User: Which surface of the target does this antibody Fv cover? The target is the pre-16S rRNA-processing nuclease YqgF from Cyanophyceae, possibly one domain of it.

Target: MLVGFDPGRDKCGIAVVTEDGTVQYRAVVVAEEAIATLEHLCQQFAPTLVVMGDQTTARQWQQTLENHLPIPVVLVDERYSSLEARERYWQLHPPRGLIQLIPQSLRRIPGPIDDIVALILLERWRSQP

Starting Fv: VH: QVQLVQSGGGVVQPGRSLKLSCLASGYTSNLYFMNWVKQRPGRGLEWIGRISLYTDKIHYNQDFKDRFTISRDKSKNTLYLQMNSLRPEDTAVYYCARGFSSRLDDWGQGTLVTVSS VL: DIQMTQSPSTLSASVGDRVTITCKASENVLSYVSWYQQKPGKAPKLLIYGASKLATGVPSRFSGSGSGTDFTLTISSLQPDDFATYYCGQGYGSLYTFGQGTKVEVK

Predicted structure:
């Protein structure tokens, strides 16, 4: 099991996948609940690694997670991960009705996608040689 | 369910050393922290430190870091507390506990250490 | 270091009483507070984690509340098995600290 973590000021994205990439859990949580959620997921799914993006503000979160979790935290390149997550949203939630007529780049996503960003970071990590 | 069985206590003279053991049995996983906690007679609980069973990273309470060392043996599922230069104020029950940084879920039965001349 | 201050230090109560124990942190610890029960000669036992979540096998008469700096453990109807010492503990950051304890005694 692997954990993807997309930190934010107000909300954090979390995903748990198997070693072969099967999604077991994904959620967007309030930032104050992120560590308690991750500790619960460690007990529930026994993950061996947390994967995060490598933006400068992520270093503070990396240190926090390393202090609270018994498993290592690694960073991956997160450039364009939000754009890729927007594209992925429509693959996971195919549009219906009149929304199908709107070009994908112009469609409004109805909520946060931080959990999808977490999935994309996990895919990037698994794809490294 | 995990069971934590402690050993290695006893009566020792000041300045001597002791090594406490905590054996994990039953359902065990290396995806936890293991902790040591001190309780002086008639006093509250005092956290000594913890080790990740996965990464072997150790965090210490600075009050103990100079004389106490946490280690473990993966092959035996055993946690250790090496206590050096023992003083009378080290007389206490010592607990091992398994959990996470914000919660200590499973506790050993405790080991009494008495430091007196 | 984050200090945890419990109140009261000792509490006399009868079976059936509602018992309230408080714990105050010197800094914001979010919800990273746990409560433990300890009987004489026994190891502590986890009751509450995440400020309000019951540990497995803990009776529902135990409850926890609070966030930030002020936390409460409540026993809704005290039972004979509940006469013990109670500790709060916080795990914010890399250090863990306990409150000094609250002894619940027979009145």
């Amino acid at each position: 099991m692997l954990v993807g973590f997309d930190p934010g000021r107000d909300k954090c994205g979390i995903a748990v996948v198997t070693e072969d990439g099967t999604v077991q859990y994904r959620a967007v949580v309030v930032a104050e609940e992120a560590i308690a959620t991750l500790e619960h997921l460690c007990q529930q799914f026994a993950p061996t690694l947390v994967v995060m993006g490598d933006q400068t503000t992520a270093r503070q979160w990396q240190q926090t997670l390393e202090n609270h979790l018994p498993i290592p935290v690694v960073l991956v390149d997160e450039r364009y991960s939000s754009l890729e997550a927007r594209e992925r949203y429509w693959q996971l939630h195919p549009p219906r009705g009149l929304i199908q007529l709107i070009p994908q780049s112009l469609r409004r996503i109805p909520g946060p996608i931080d959990d999808i960003v977490a999935l994309i970071l996990l895919e990037r990590w698994r794809s490294q040689p | 369910q995990v069971q934590l069985v402690q050993s290695g206590g006893g009566v020792v003279q000041p300045g001597r050393s002791l090594k406490l053991s905590c054996l994990a049995s039953g359902y065990t996983s290396n995806l936890y922290f293991m902790n040591w906690v001190k309780q002086r007679p008639g006093r509250g609980l005092e956290w000594i430190g913890r080790i990740s069973l996965y990464t072997d990273k150790i965090h210490y309470n600075q009050d103990f870091k100079d004389r106490f060392t946490i280690s473990r043996d993966k092959s035996k599922n055993t946690l250790y507390l090496q206590m050096n230069s023992l003083r009378p104020e080290d007389t206490a029950v010592y607990y091992c506990a398994r959990g996470f940084s914000s919660r200590l879920d499973d506790w050993g039965q405790g080991t009494l250490v008495t430091v007196s001349s | 270091d984050i200090q945890m201050t419990q109140s009261p230090s000792t509490l006399s109560a009868s079976v059936g009483d509602r018992v309230t124990i408080t714990c105050k942190a010197s800094e914001n610890v979010l919800s990273y507070v746990s409560w433990y029960q300890q009987k004489p000669g026994k190891a502590p036992k986890l009751l509450i984690y995440g400020a309000s979540k019951l540990a497995t096998g803990v009776p529902s008469r135990f409850s926890g509340s609070g966030s930030g700096t002020d936390f409460t453990l409540t026993i809704s109807s005290l039972q004979p098995d509940d006469f013990a010492t109670y500790y709060c503990g916080q795990g914010y950051g890399s250090l863990y600290t306990f409150g000094q304890g609250t002894k619940v005694e027979v009145k």

Reply: It covers a helical face from E32 to Q43, a helix end at N67 and H68, and loops carrying A46, T48 and the nonpolar run L69 to P72. All structures and binding effects here come from computation rather than measurement. H: and L: mark the binder's heavy and light chains, target residues have no prefix, and numbering is sequential along each chain.

User: What does H:Y54E+H:F100L do?

Reply: Predicted affinity decreases sharply. Originally, H:Y54 rests on T48, I71 and P72, and H:F100 on E39, C42, Q43 and P70. The variant has no reliable pose, but losing both rings and putting a charge by a nonpolar loop probably spoils the packing.

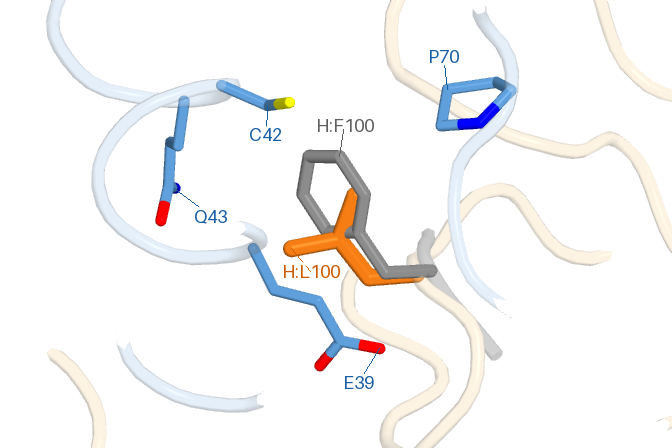
H:F100L is overlaid on the starting pose near E39, C42, Q43 and P70, with the old side chain gray, the new orange and target residues blue. Each close-up shows one of several predicted models, with close polar atoms joined by dashes; the description keeps to bonds found in a majority of the models.

User: And H:F100W+H:R103S+L:G93D?

Reply: This is expected to reduce affinity greatly, and its new contacts are uncertain. Tryptophan may crowd the H:F100 site, serine may not reach Q43 as H:R103 does, and aspartate may disturb the backbone hydrogen bond from L:G93 to H68.

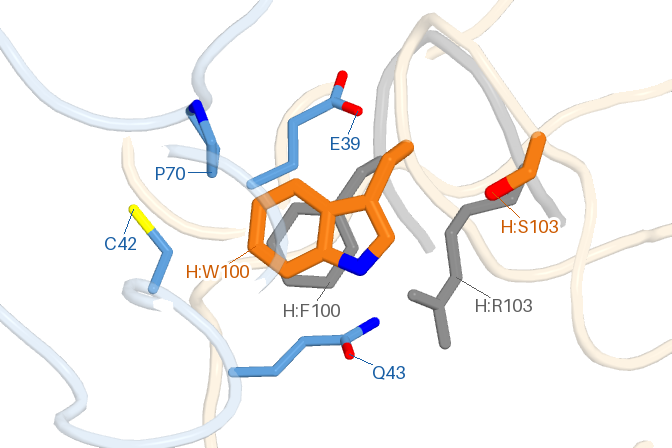
H:F100W+H:R103S appears with E39, C42, Q43 and P70.

User: What about H:Y54F+L:Y32R+L:G93N?

Reply: Predicted affinity increases, making this the best design so far. Where L:Y32 leans on I35, L:R32 forms a salt bridge with E39 and both hydrogen-bonds to and lies against H68. H:F54 adds P70 to its contacts, while L:N93 only grazes N67 and H68. Elsewhere H:K57 pairs with E66, though H:S101, H:S102 and H:R103 each lose a hydrogen bond. The new charge pairs plausibly outweigh those losses, but no mutation is tested alone.

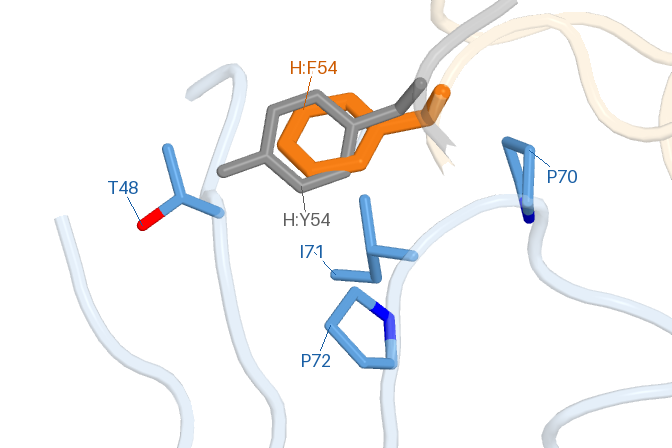
H:Y54F is shown beside T48, P70, I71 and P72.

User: From there, what does H:Y32R+H:F54Y+H:K57S do?

Reply: It is predicted to destabilize the complex severely. No dependable pose emerges, but serine cannot keep the H:K57 salt bridge to E66. Replacing H:Y32, which skims Q43 and P70, or restoring the hydroxyl at H:54 could also contribute.

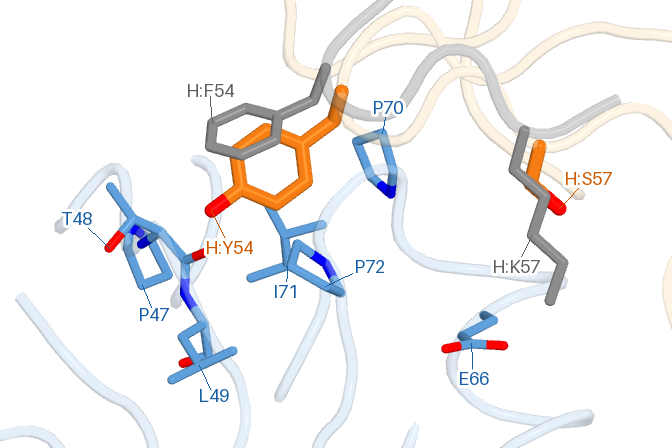
H:F54Y+H:K57S is overlaid on the earlier pose near T48, E66, I71 and P72.

User: How does H:D105G+L:L30Y fare?

Reply: By the model, it is far less likely to bind, and its placement is unclear. H:D105 has no lasting target contact, whereas L:L30 sits against E32, where a tyrosine might fit poorly.

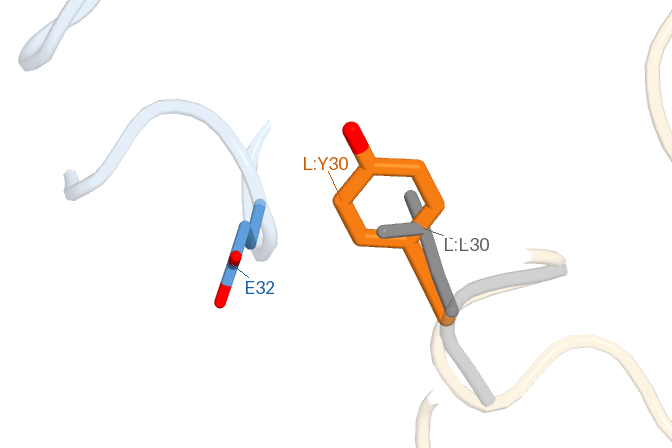
L:L30Y is drawn on the earlier pose beside E32.

User: And H:T55D+L:R32Y?

Reply: Predicted affinity decreases steeply, with no trustworthy pose. Tyrosine cannot form the L:R32 salt bridge to E39. H:T55 lies on I71 and P72, whose nonpolar side chains would offer a carboxylate little in return for shedding water.

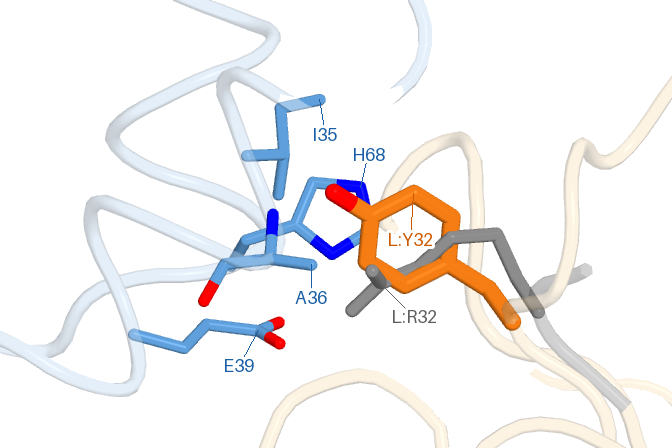
L:R32Y is placed on the earlier pose with I35, A36, E39 and H68.

User: What happens with H:Y32L+L:N93Y+L:S94G?

Reply: A large reduction in affinity is expected. H:Y32 and L:N93 make only glancing contacts, and L:S94 rests on N67. Tyrosine might crowd the helix end and glycine loosen the binder's loop, but without a settled pose the cause stays open.

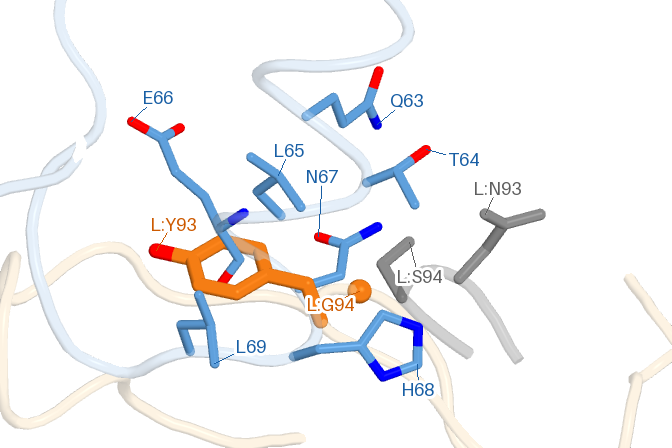
L:N93Y+L:S94G is set on the earlier pose near E66, N67 and H68.

User: What about H:T55N+L:R32Y?

Reply: Predicted affinity is about unchanged, so neither mutation is kept. H:N55 merely brushes P70 and P72, L:Y32 trades the salt bridge for packing against I35 and H68, and H:H59 and L:S94 lose contacts with N67. The arginine therefore looks replaceable. This design differs from H:T55D+L:R32Y only at H:55, which implicates aspartate there, probably through its charge.

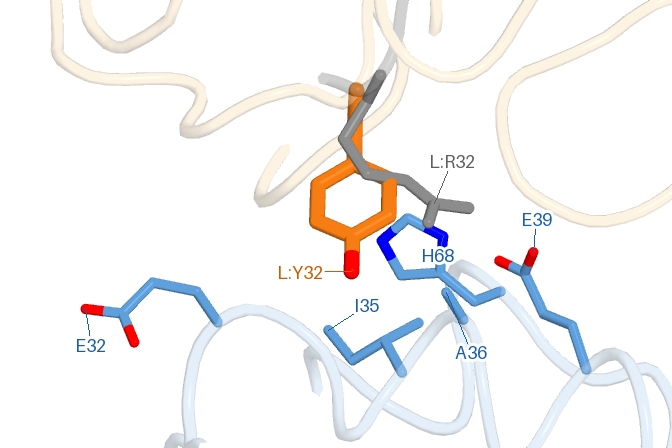
L:R32Y appears among E32, I35, A36, E39 and H68.

User: And H:F33Y+H:T55V+H:F100R?

Reply: These are predicted to destabilize the complex greatly, leaving its geometry uncertain. H:F33 covers H68, L69 and P70, and H:F100 covers E39, C42 and P70. A hydroxyl or a charge may suit these packed sites poorly, even with E39 nearby. The effect of valine beside I71 and P72 cannot be separated out.

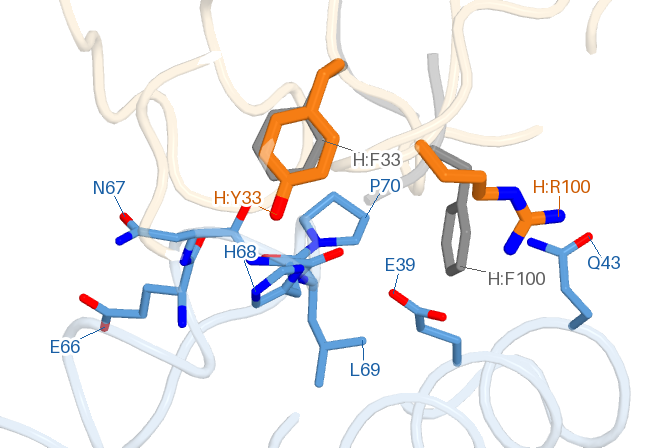
H:F100R+H:F33Y is overlaid on the earlier pose near E39, Q43, H68 and P70.

User: What does H:F54A+L:G91Y give?

Reply: It is about as likely to bind, by the model, and is not carried forward. H:A54 gives up most of the ring's contact with T48 and P70 to P72. L:Y91, where glycine hardly reaches H68, lies against that residue and hydrogen-bonds to the N67 backbone. The gain may offset the loss.

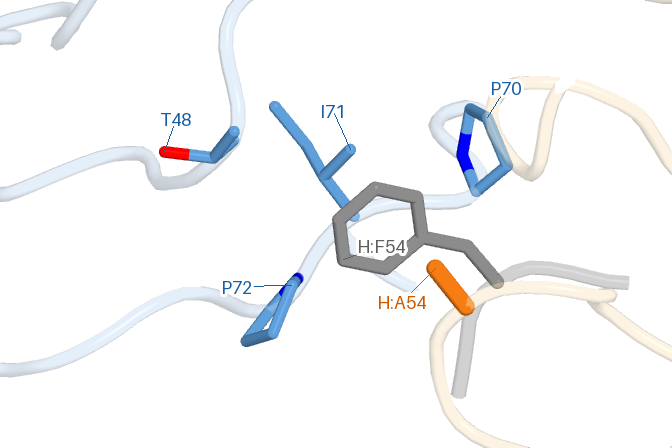
H:F54A is shown with T48, P70, I71 and P72.

User: How about H:Y32F+H:F33L?

Reply: Predicted affinity decreases markedly, and the binder cannot be placed reliably. H:Y32 is peripheral, so the likelier cause is that leucine cannot match the broad contact of H:F33 with H68, L69 and P70.

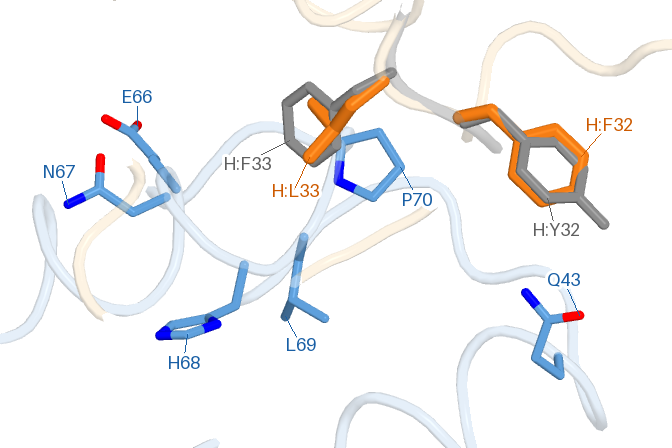
H:Y32F+H:F33L is drawn on the earlier pose near Q43, H68, L69 and P70.

User: And H:L31V+L:L95Q?

Reply: The pair is expected to enhance affinity, giving a new best design so far. H:L31 meets only A46, whereas H:V31 reaches C42, A46, P47 and I71, suggesting that the shorter side chain seats more closely. H:S101 and H:S102 gain hydrogen bonds to E39, and H:S101 another to the H68 backbone. Losses include the H:K57 salt bridge, which thus seems dispensable. Neither residue at L:95 holds a target contact, though an indirect effect is possible.

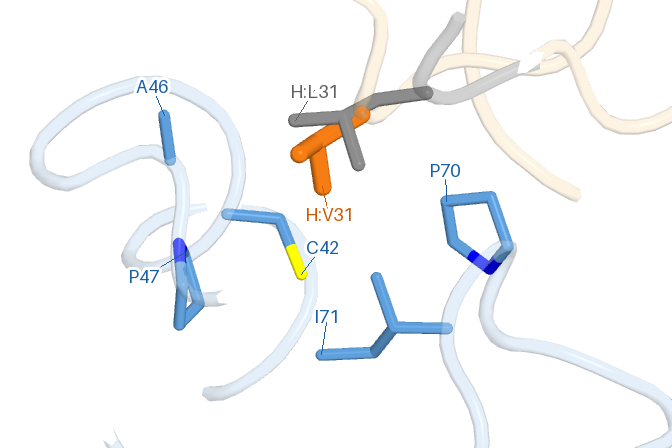
H:L31V appears with C42, A46, P47, P70 and I71.

User: On that background, what does H:S52D+H:S101D do?

Reply: Binding becomes much less likely by the model, with no clear pose. H:S52 hydrogen-bonds to the P70 backbone, and H:S101 to E39 and the H68 backbone. Aspartate lacks their hydroxyl donor, and at H:101 it probably repels E39.

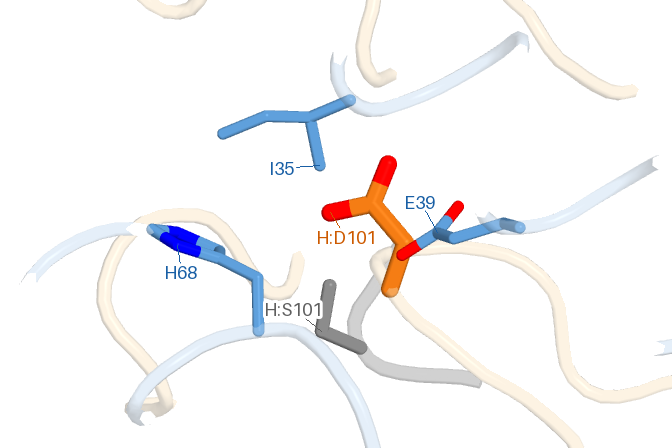
H:S101D is placed on the earlier pose beside I35, E39 and H68.

User: What about H:R103Y+H:D105G?

Reply: This is predicted to stabilize the complex, and both mutations are kept. H:Y103 hydrogen-bonds to Q43, as the arginine does in the preceding best design, and H:G105 loses the aspartate's faint touch there. H:T55 regains P72, H:H59 meets N67 and the H:S102 backbone bonds to E39, while H:V31 loses P47. The H:100 to H:105 loop may settle differently, but neither mutation can take sole credit. The presence of H:D105G here suggests that L:L30Y is the trouble in their earlier pairing.

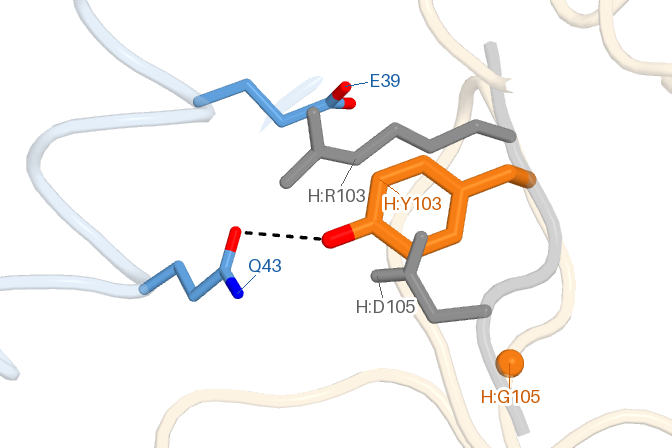
H:R103Y+H:D105G is shown with E39 and Q43.

User: Which design comes out best overall?

Reply: The one carrying H:L31V+H:Y54F+H:R103Y+H:D105G+L:Y32R+L:G93N+L:L95Q. Its predicted affinity is far above the start's, and its interface is modelled confidently.

Final Fv: VH: QVQLVQSGGGVVQPGRSLKLSCLASGYTSNVYFMNWVKQRPGRGLEWIGRISLFTDKIHYNQDFKDRFTISRDKSKNTLYLQMNSLRPEDTAVYYCARGFSSYLGDWGQGTLVTVSS VL: DIQMTQSPSTLSASVGDRVTITCKASENVLSRVSWYQQKPGKAPKLLIYGASKLATGVPSRFSGSGSGTDFTLTISSLQPDDFATYYCGQGYNSQYTFGQGTKVEVK

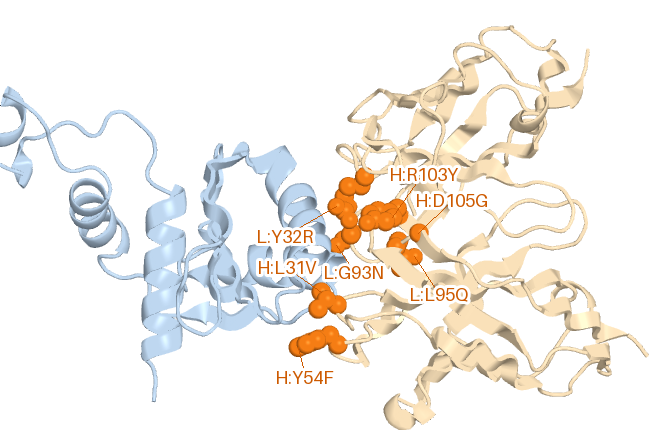
The whole final complex has the target pale blue, the binder pale orange and side chains that differ from the start as orange spheres.

User: What does this target want from a binder?

Reply: The predictions favor a nonpolar core: phenylalanine at H:33 over H68 to P70, phenylalanine at H:100 against E39, C42 and Q43, and a compact valine at H:31 by A46. H:F54 and an uncharged H:55 cover I71 and P72, although that ring can go when L:Y91 is added.

Around this core, they favor hydrogen-bond donors: serine at H:52 for the P70 backbone, serines at H:101 and H:102 for E39, H:R50 for the N67 backbone and H:Y103 for Q43. L:N93 and L:S94 rest on N67, and L:32 accepts arginine or tyrosine.

They argue against acidic side chains facing the nonpolar loop or E39, and against replacing H:F33 or H:F100. Apart from aspartate at H:55, those warnings rest on mutations made in combination.